The target was the pyrroloquinoline quinone biosynthesis protein PqqD from Roseobacteraceae: MTQDDVPYLPRGVRTQFDAVRNVDVILGPERVLVLDQVGKAVVGRLDGEASLAEISADLAQIYDAPLDAIAPDVTAFVEDLRDRGMVHVRPR

The starting design was an 83-residue helical minibinder: MSREEEIELLRQAFREYFDKYYPPDDPYYIVFYRAMSRIVEENPNASPEEILRLTSERMGDYAGEVAEEILERFRRKKAAALA

The two are predicted to dock like this:
């Protein structure tokens, strides 16, 4: 996965707040993952328009953190979701 | 008790758990039901205990806690059916 790739949530993947467990989750067709605040922020930016680089830059600005501190974690998180079938990517 | 009867008790325990805690047709119910139905189809000899374990492994996060509660309900239903 490169920084120019555009990640997105495929059809059948969605987020919701689980009021029983009081957590945000991402739901695939047969899978569930808990999202913390950072994970929720990343997933909320998976709009099929922004590249990984653009998503990382936006989050670095919002969290007032260095890009080189943010980008590896964002990339690893998106790669993990891709490996779990929750995210697809297309080249820009 | 036959496997078919045990699977029916498992389905009842599953529905009972979700009816108690979640609104009708909640997306988490649908995802869990889909995963569990696939496990049942793929594992024709699996016990209810094995079905729930395999389902939680496929699903990931916190599904194990839900699977444990469904298993407890299943065990109570099985004990009542054998009484």

The site on PqqD combined strands and loops. The strands offered a hydrophobic patch of Val23, Val25, Leu27, Val32 and Val34, alongside polar Gln16 and Asp18, while the loops presented the charges of Arg21 and Glu30. The structures and binding effects described here may be plausible, but all were computed, not measured. Each trial edited the best design so far, called the reference.

## Trial 1: Y28D

Binder Tyr28, in helix 2, rested against target Val32. The modeled complex suggested that Y28D loosened binding. The variant could not be placed reliably on the target, but a short, charged aspartate was probably poor cover for a hydrophobic valine.

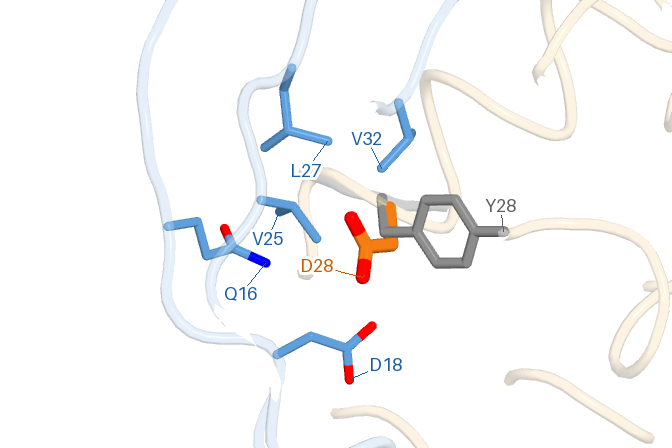
Y28D near target Leu27 and Val32, with the old side chain in gray, the new one in orange and target residues in blue. In every panel, a dashed line is a polar contact in that particular model; some don't hold up in repeat predictions, and the text doesn't count them.

## Trial 2: V31W

Binder Val31, also in helix 2, nestled against target Leu27, Glu30 and Arg31. With V31W, predicted binding dropped. No dependable pose emerged, and tryptophan may simply have been too large for a space that suited valine.

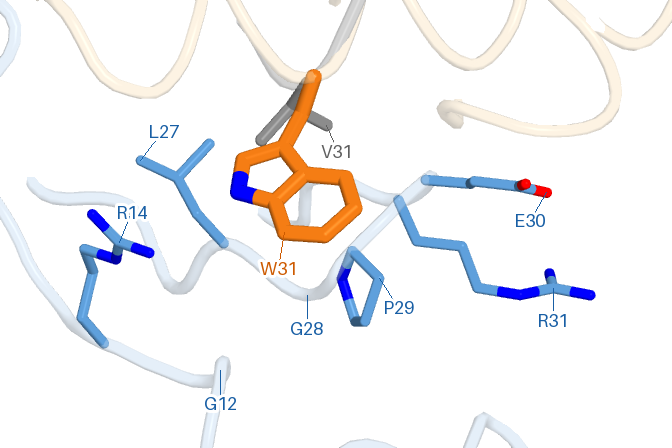
V31W laid onto the reference pose, near target Leu27, Glu30 and Arg31.

## Trial 3: R38E

R38E reversed the charge of binder Arg38, a helix 2 residue that formed a salt bridge with target Glu30. All told, the variant was expected to bind more weakly. Its placement was uncertain, but the edit likely turned an attraction into repulsion between acids.

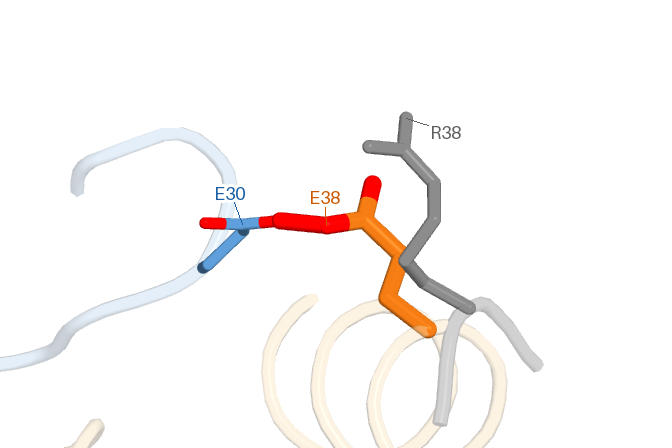
R38E beside target Glu30.

## Trial 4: Y62F

Binder Tyr62, in helix 4, hydrogen-bonded to target Asp18 and lay against Arg21, Val25, Val32 and Val34. The Y62F variant, lacking the hydroxyl, was predicted to bind more tightly and became the reference.

Phenylalanine lost the hydrogen bond but kept the packing, and binder Val31 gained contact with target Pro29. Burying a hydroxyl means stripping water from it, and among these valines the bond to Asp18 may not have repaid that cost.

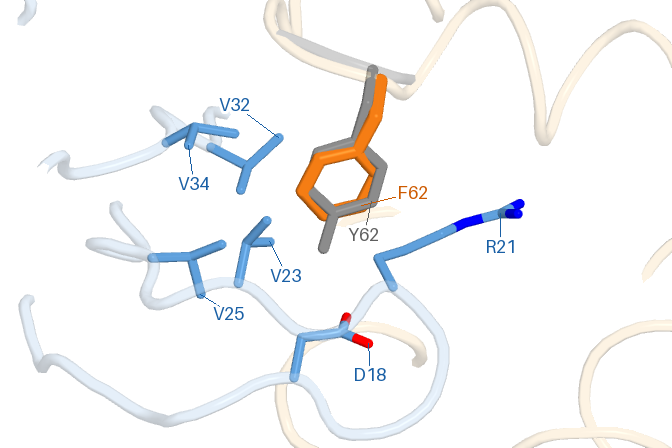
Y62F among target Asp18, Arg21, Val23, Val25, Val32 and Val34.

## Trial 5: A35Y

Binder Ala35, in helix 2, sat against target Glu30. For A35Y, the prediction was greatly weakened binding. The model settled on no trustworthy arrangement. Alanine probably let the helix approach the target loop more closely than a bulky ring could.

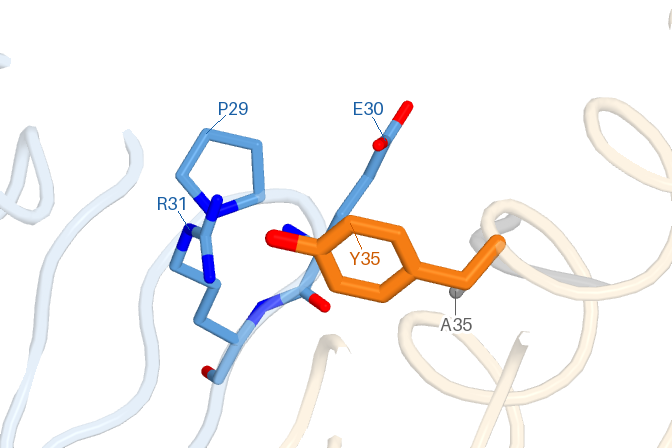
A35Y laid onto the reference pose, near target Pro29, Glu30 and Arg31.

## Trial 6: Y22F

Tyr22, in a binder loop, hydrogen-bonded to target Asp18 and touched both it and Val20. Modeling suggested that Y22F loosened binding. The new contacts were uncertain, but this hydroxyl, unlike that of Tyr62, seemed to earn its place, perhaps because its surroundings were less hydrophobic.

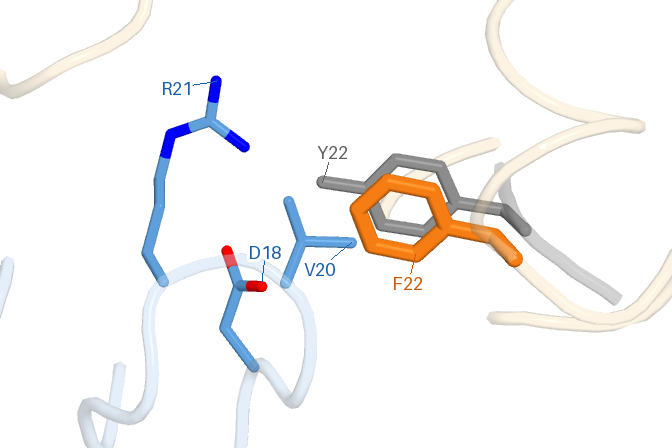
Y22F near target Asp18, Val20 and Arg21.

## Trial 7: D61P

Binder Asp61, at the start of helix 4, touched target Leu33 and Val34 and hydrogen-bonded to the Val34 backbone. Given D61P, computed binding rose, and the edit was carried forward.

Proline made no lasting target contact itself. However, binder Phe62 now also reached target Asp18 and Val23, and binder Glu65 gained a salt bridge to target Arg21, while binder Val31 and Arg34 stopped packing against target Pro29. Proline often suits a helix's first turn, and its rigidity may have positioned helix 4 better.

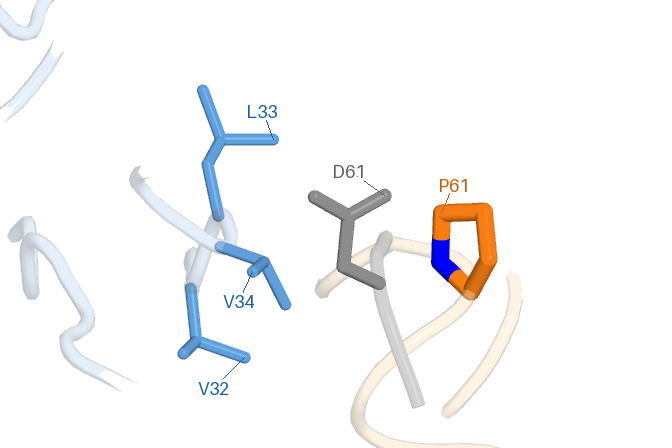
D61P near target Val32, Leu33 and Val34.

## Trial 8: F62Y

F62Y restored the hydroxyl to binder Phe62, which now contacted target Asp18, Arg21, Val23, Val25, Val32 and Val34. Overall, the variant was predicted to bind more weakly. Tyrosine hydrogen-bonded to Asp18 instead of packing against it and kept the other contacts, again suggesting that the bond did not repay burial of a polar group.

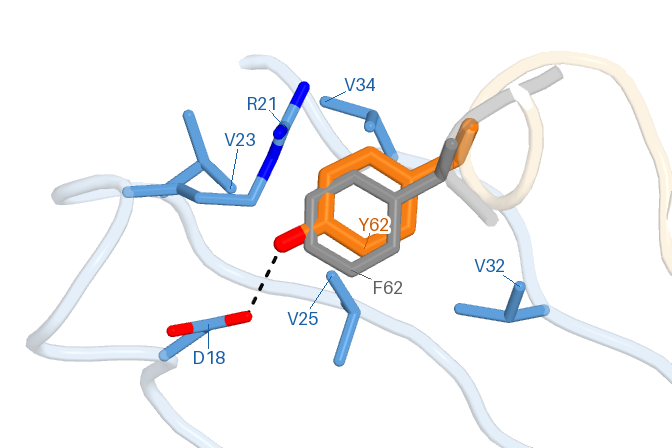
F62Y among target Asp18, Arg21, Val23, Val25, Val32 and Val34.

## Trial 9: A35R

A35R put a positive charge where binder Ala35 met target Glu30. This variant was expected to bind far less tightly than the reference, and it had no reliable pose. Since tyrosine also fared badly here, size probably mattered more than a complementary charge.

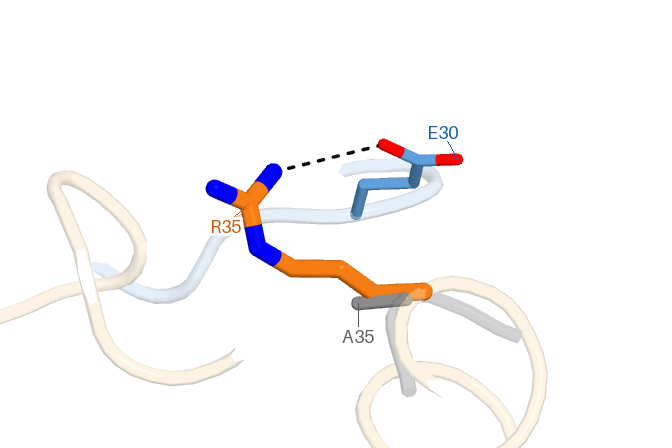
A35R beside target Glu30.

## Trial 10: A63Y

Binder Ala63, in helix 4, only grazed target Val32. For A63Y, the computed verdict was much weaker binding. Its contacts could not be established, but the ring may have crowded either the interface or the binder's own helices.

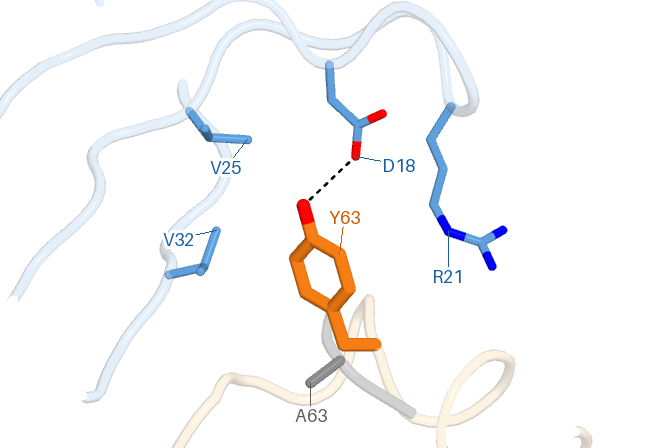
A63Y near target Asp18, Arg21, Val25 and Val32.

## Trial 11: M59Y

Binder Met59, at the end of helix 3, lay against target Val32, and their backbones shared a hydrogen bond. The model suggested that M59Y loosened binding sharply. No convincing pose was found. A rigid ring probably could not fit where flexible methionine did, and may have pushed the backbones apart.

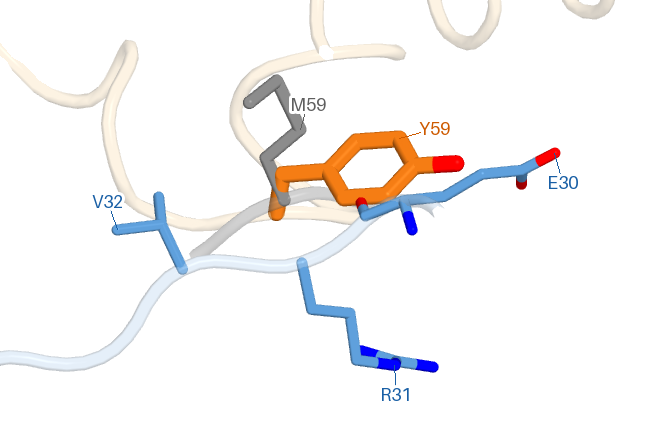
M59Y laid onto the reference pose, near target Glu30, Arg31 and Val32.

## Trial 12: R34L

Binder Arg34, in helix 2, hydrogen-bonded to the backbone of target Pro29 and leaned on Glu30. With R34L, predicted binding fell steeply. The geometry was unresolved, but leucine's side chain cannot donate a hydrogen bond or complement a nearby acid, and either loss could have mattered.

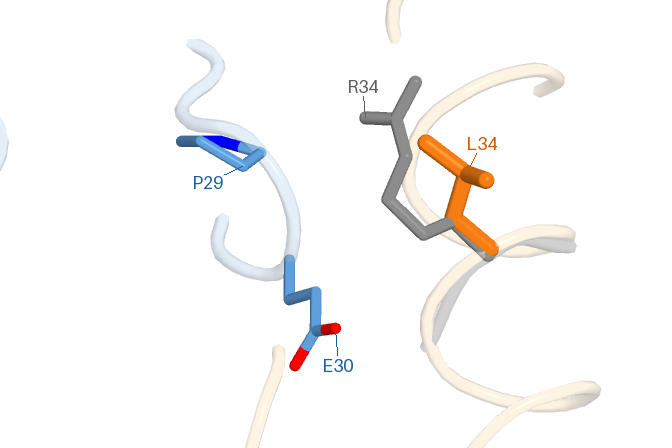
R34L laid onto the reference pose, near target Pro29 and Glu30.

## Trial 13: F62L

F62L put a smaller hydrophobic side chain in place of binder Phe62, which spanned target Asp18, Arg21 and the valine patch. All told, the variant was predicted to bind far more weakly.

Leucine kept target Arg21, Val32 and Val34 but lost Asp18, Val23 and Val25, although binder Val31 gained contact with target Arg31. The patch apparently needed the breadth of a ring as well as hydrophobicity.

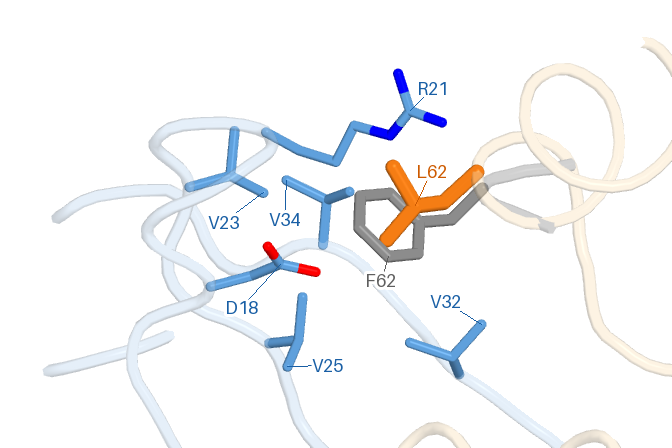
F62L among target Asp18, Arg21, Val23, Val25, Val32 and Val34.

## Trial 14: I30Y

Binder Ile30, in helix 2, had no consistent contact with the target. The I30Y variant was computed to bind more tightly and became the reference.

Tyrosine made no steady contact either. Binder Val31 picked up target Arg31 and binder Arg34 regained its packing against target Pro29, while binder Glu69 lost its salt bridge to target Arg21. Helix 2 may have shifted subtly, but the contacts did not clearly explain the gain.

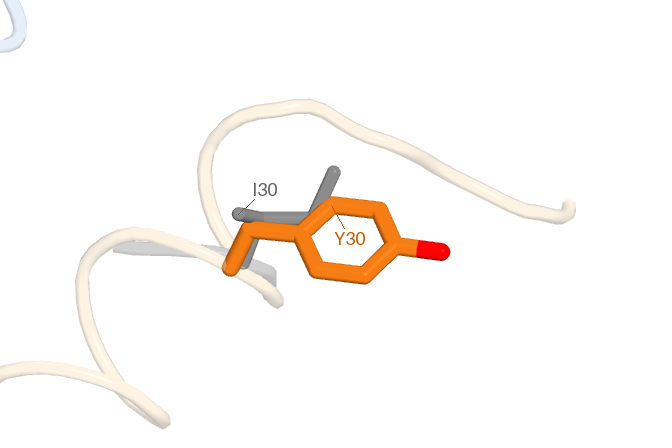
I30Y, with no target residue close enough to be drawn.

## Trial 15: F62Y

With Tyr30 in place, F62Y was tried again. Binder Phe62 still covered target Asp18, Arg21 and the valine patch, and its backbone hydrogen-bonded to Arg21. The prediction was greatly weakened binding.

Tyrosine again bonded to Asp18, but the backbone bond was gone. Elsewhere, binder Tyr17 gained a hydrogen bond to target Arg21, and binder Tyr21 touched target Val20. The cost of burying the hydroxyl could account for the direction of the change, though the contacts left its size unexplained.

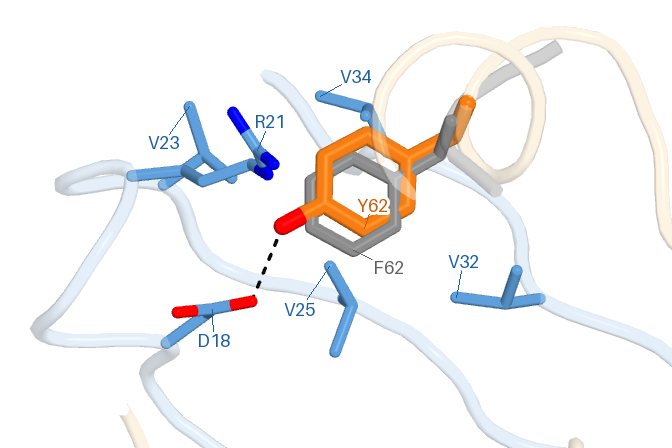
F62Y with target Asp18, Arg21, Val23, Val25, Val32 and Val34.

## Trial 16: F14L

Binder Phe14, in helix 1, made no sustained contact with the target. The modeled complex suggested that F14L tightened binding, and the edit was kept. Leucine also stayed out of the interface, so the contacts offered no explanation. Better packing within the binder was one possibility.

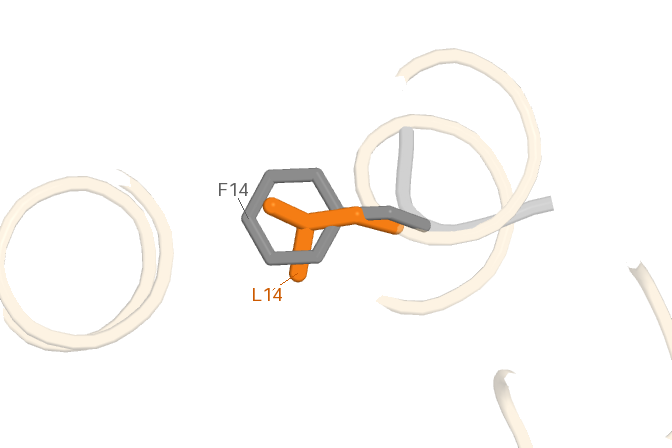
F14L, with no target residue near enough to be shown.

## Trial 17: G60I

Binder Gly60, in the loop between helices 3 and 4, just brushed target Val32. Given G60I, predicted binding dropped sharply, with no dependable pose. Glycine allows backbone angles that branched isoleucine resists, so the edit may have distorted the turn or crowded the target strand.

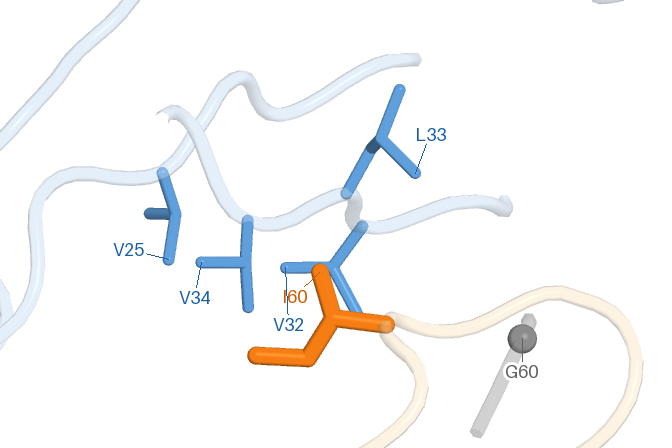
G60I laid onto the reference pose, near target Val25, Val32, Leu33 and Val34.

## The resulting design

The best design carried F14L, I30Y, D61P and Y62F and was predicted to bind far better than the start, with a confidently modeled interface. Its sequence was: MSREEEIELLRQALREYFDKYYPPDDPYYYVFYRAMSRIVEENPNASPEEILRLTSERMGPFAGEVAEEILERFRRKKAAALA

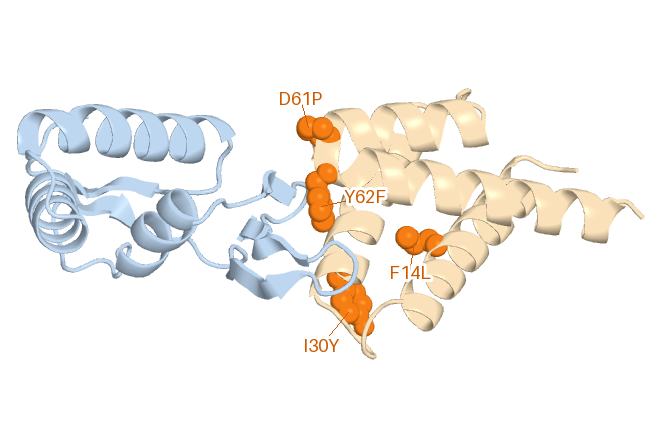
The whole final complex, with the target in pale blue, the binder in pale orange and side chains that differ from the start as orange spheres.

At the target's valine patch, the predictions favored a broad, nonpolar ring at binder position 62, where phenylalanine beat both tyrosine and leucine. Binder Tyr28 and Met59 added cover for target Val32, and Met59 also supplied a backbone hydrogen bond. Nearby, the binder did best with glycine at 60, proline at 61 and a small alanine at 63.

Around target Pro29 and Glu30, the predictions favored arginines at binder positions 34 and 38, with compact residues at 31 and 35. Beside target Asp18, they preferred the hydrogen-bonding Tyr22. Binder Asp26, Pro27, Arg58 and Glu65 completed the interface but were never edited. Away from it, Leu14 and Tyr30 helped for reasons that remained unclear.

The changes to avoid, by these predictions, were added bulk at binder positions 31, 35, 59, 60 and 63, acids at 28 and 38, and leucine in place of Arg34. Hydroxyls had to be judged site by site: worth keeping at position 22, and better left off at 62.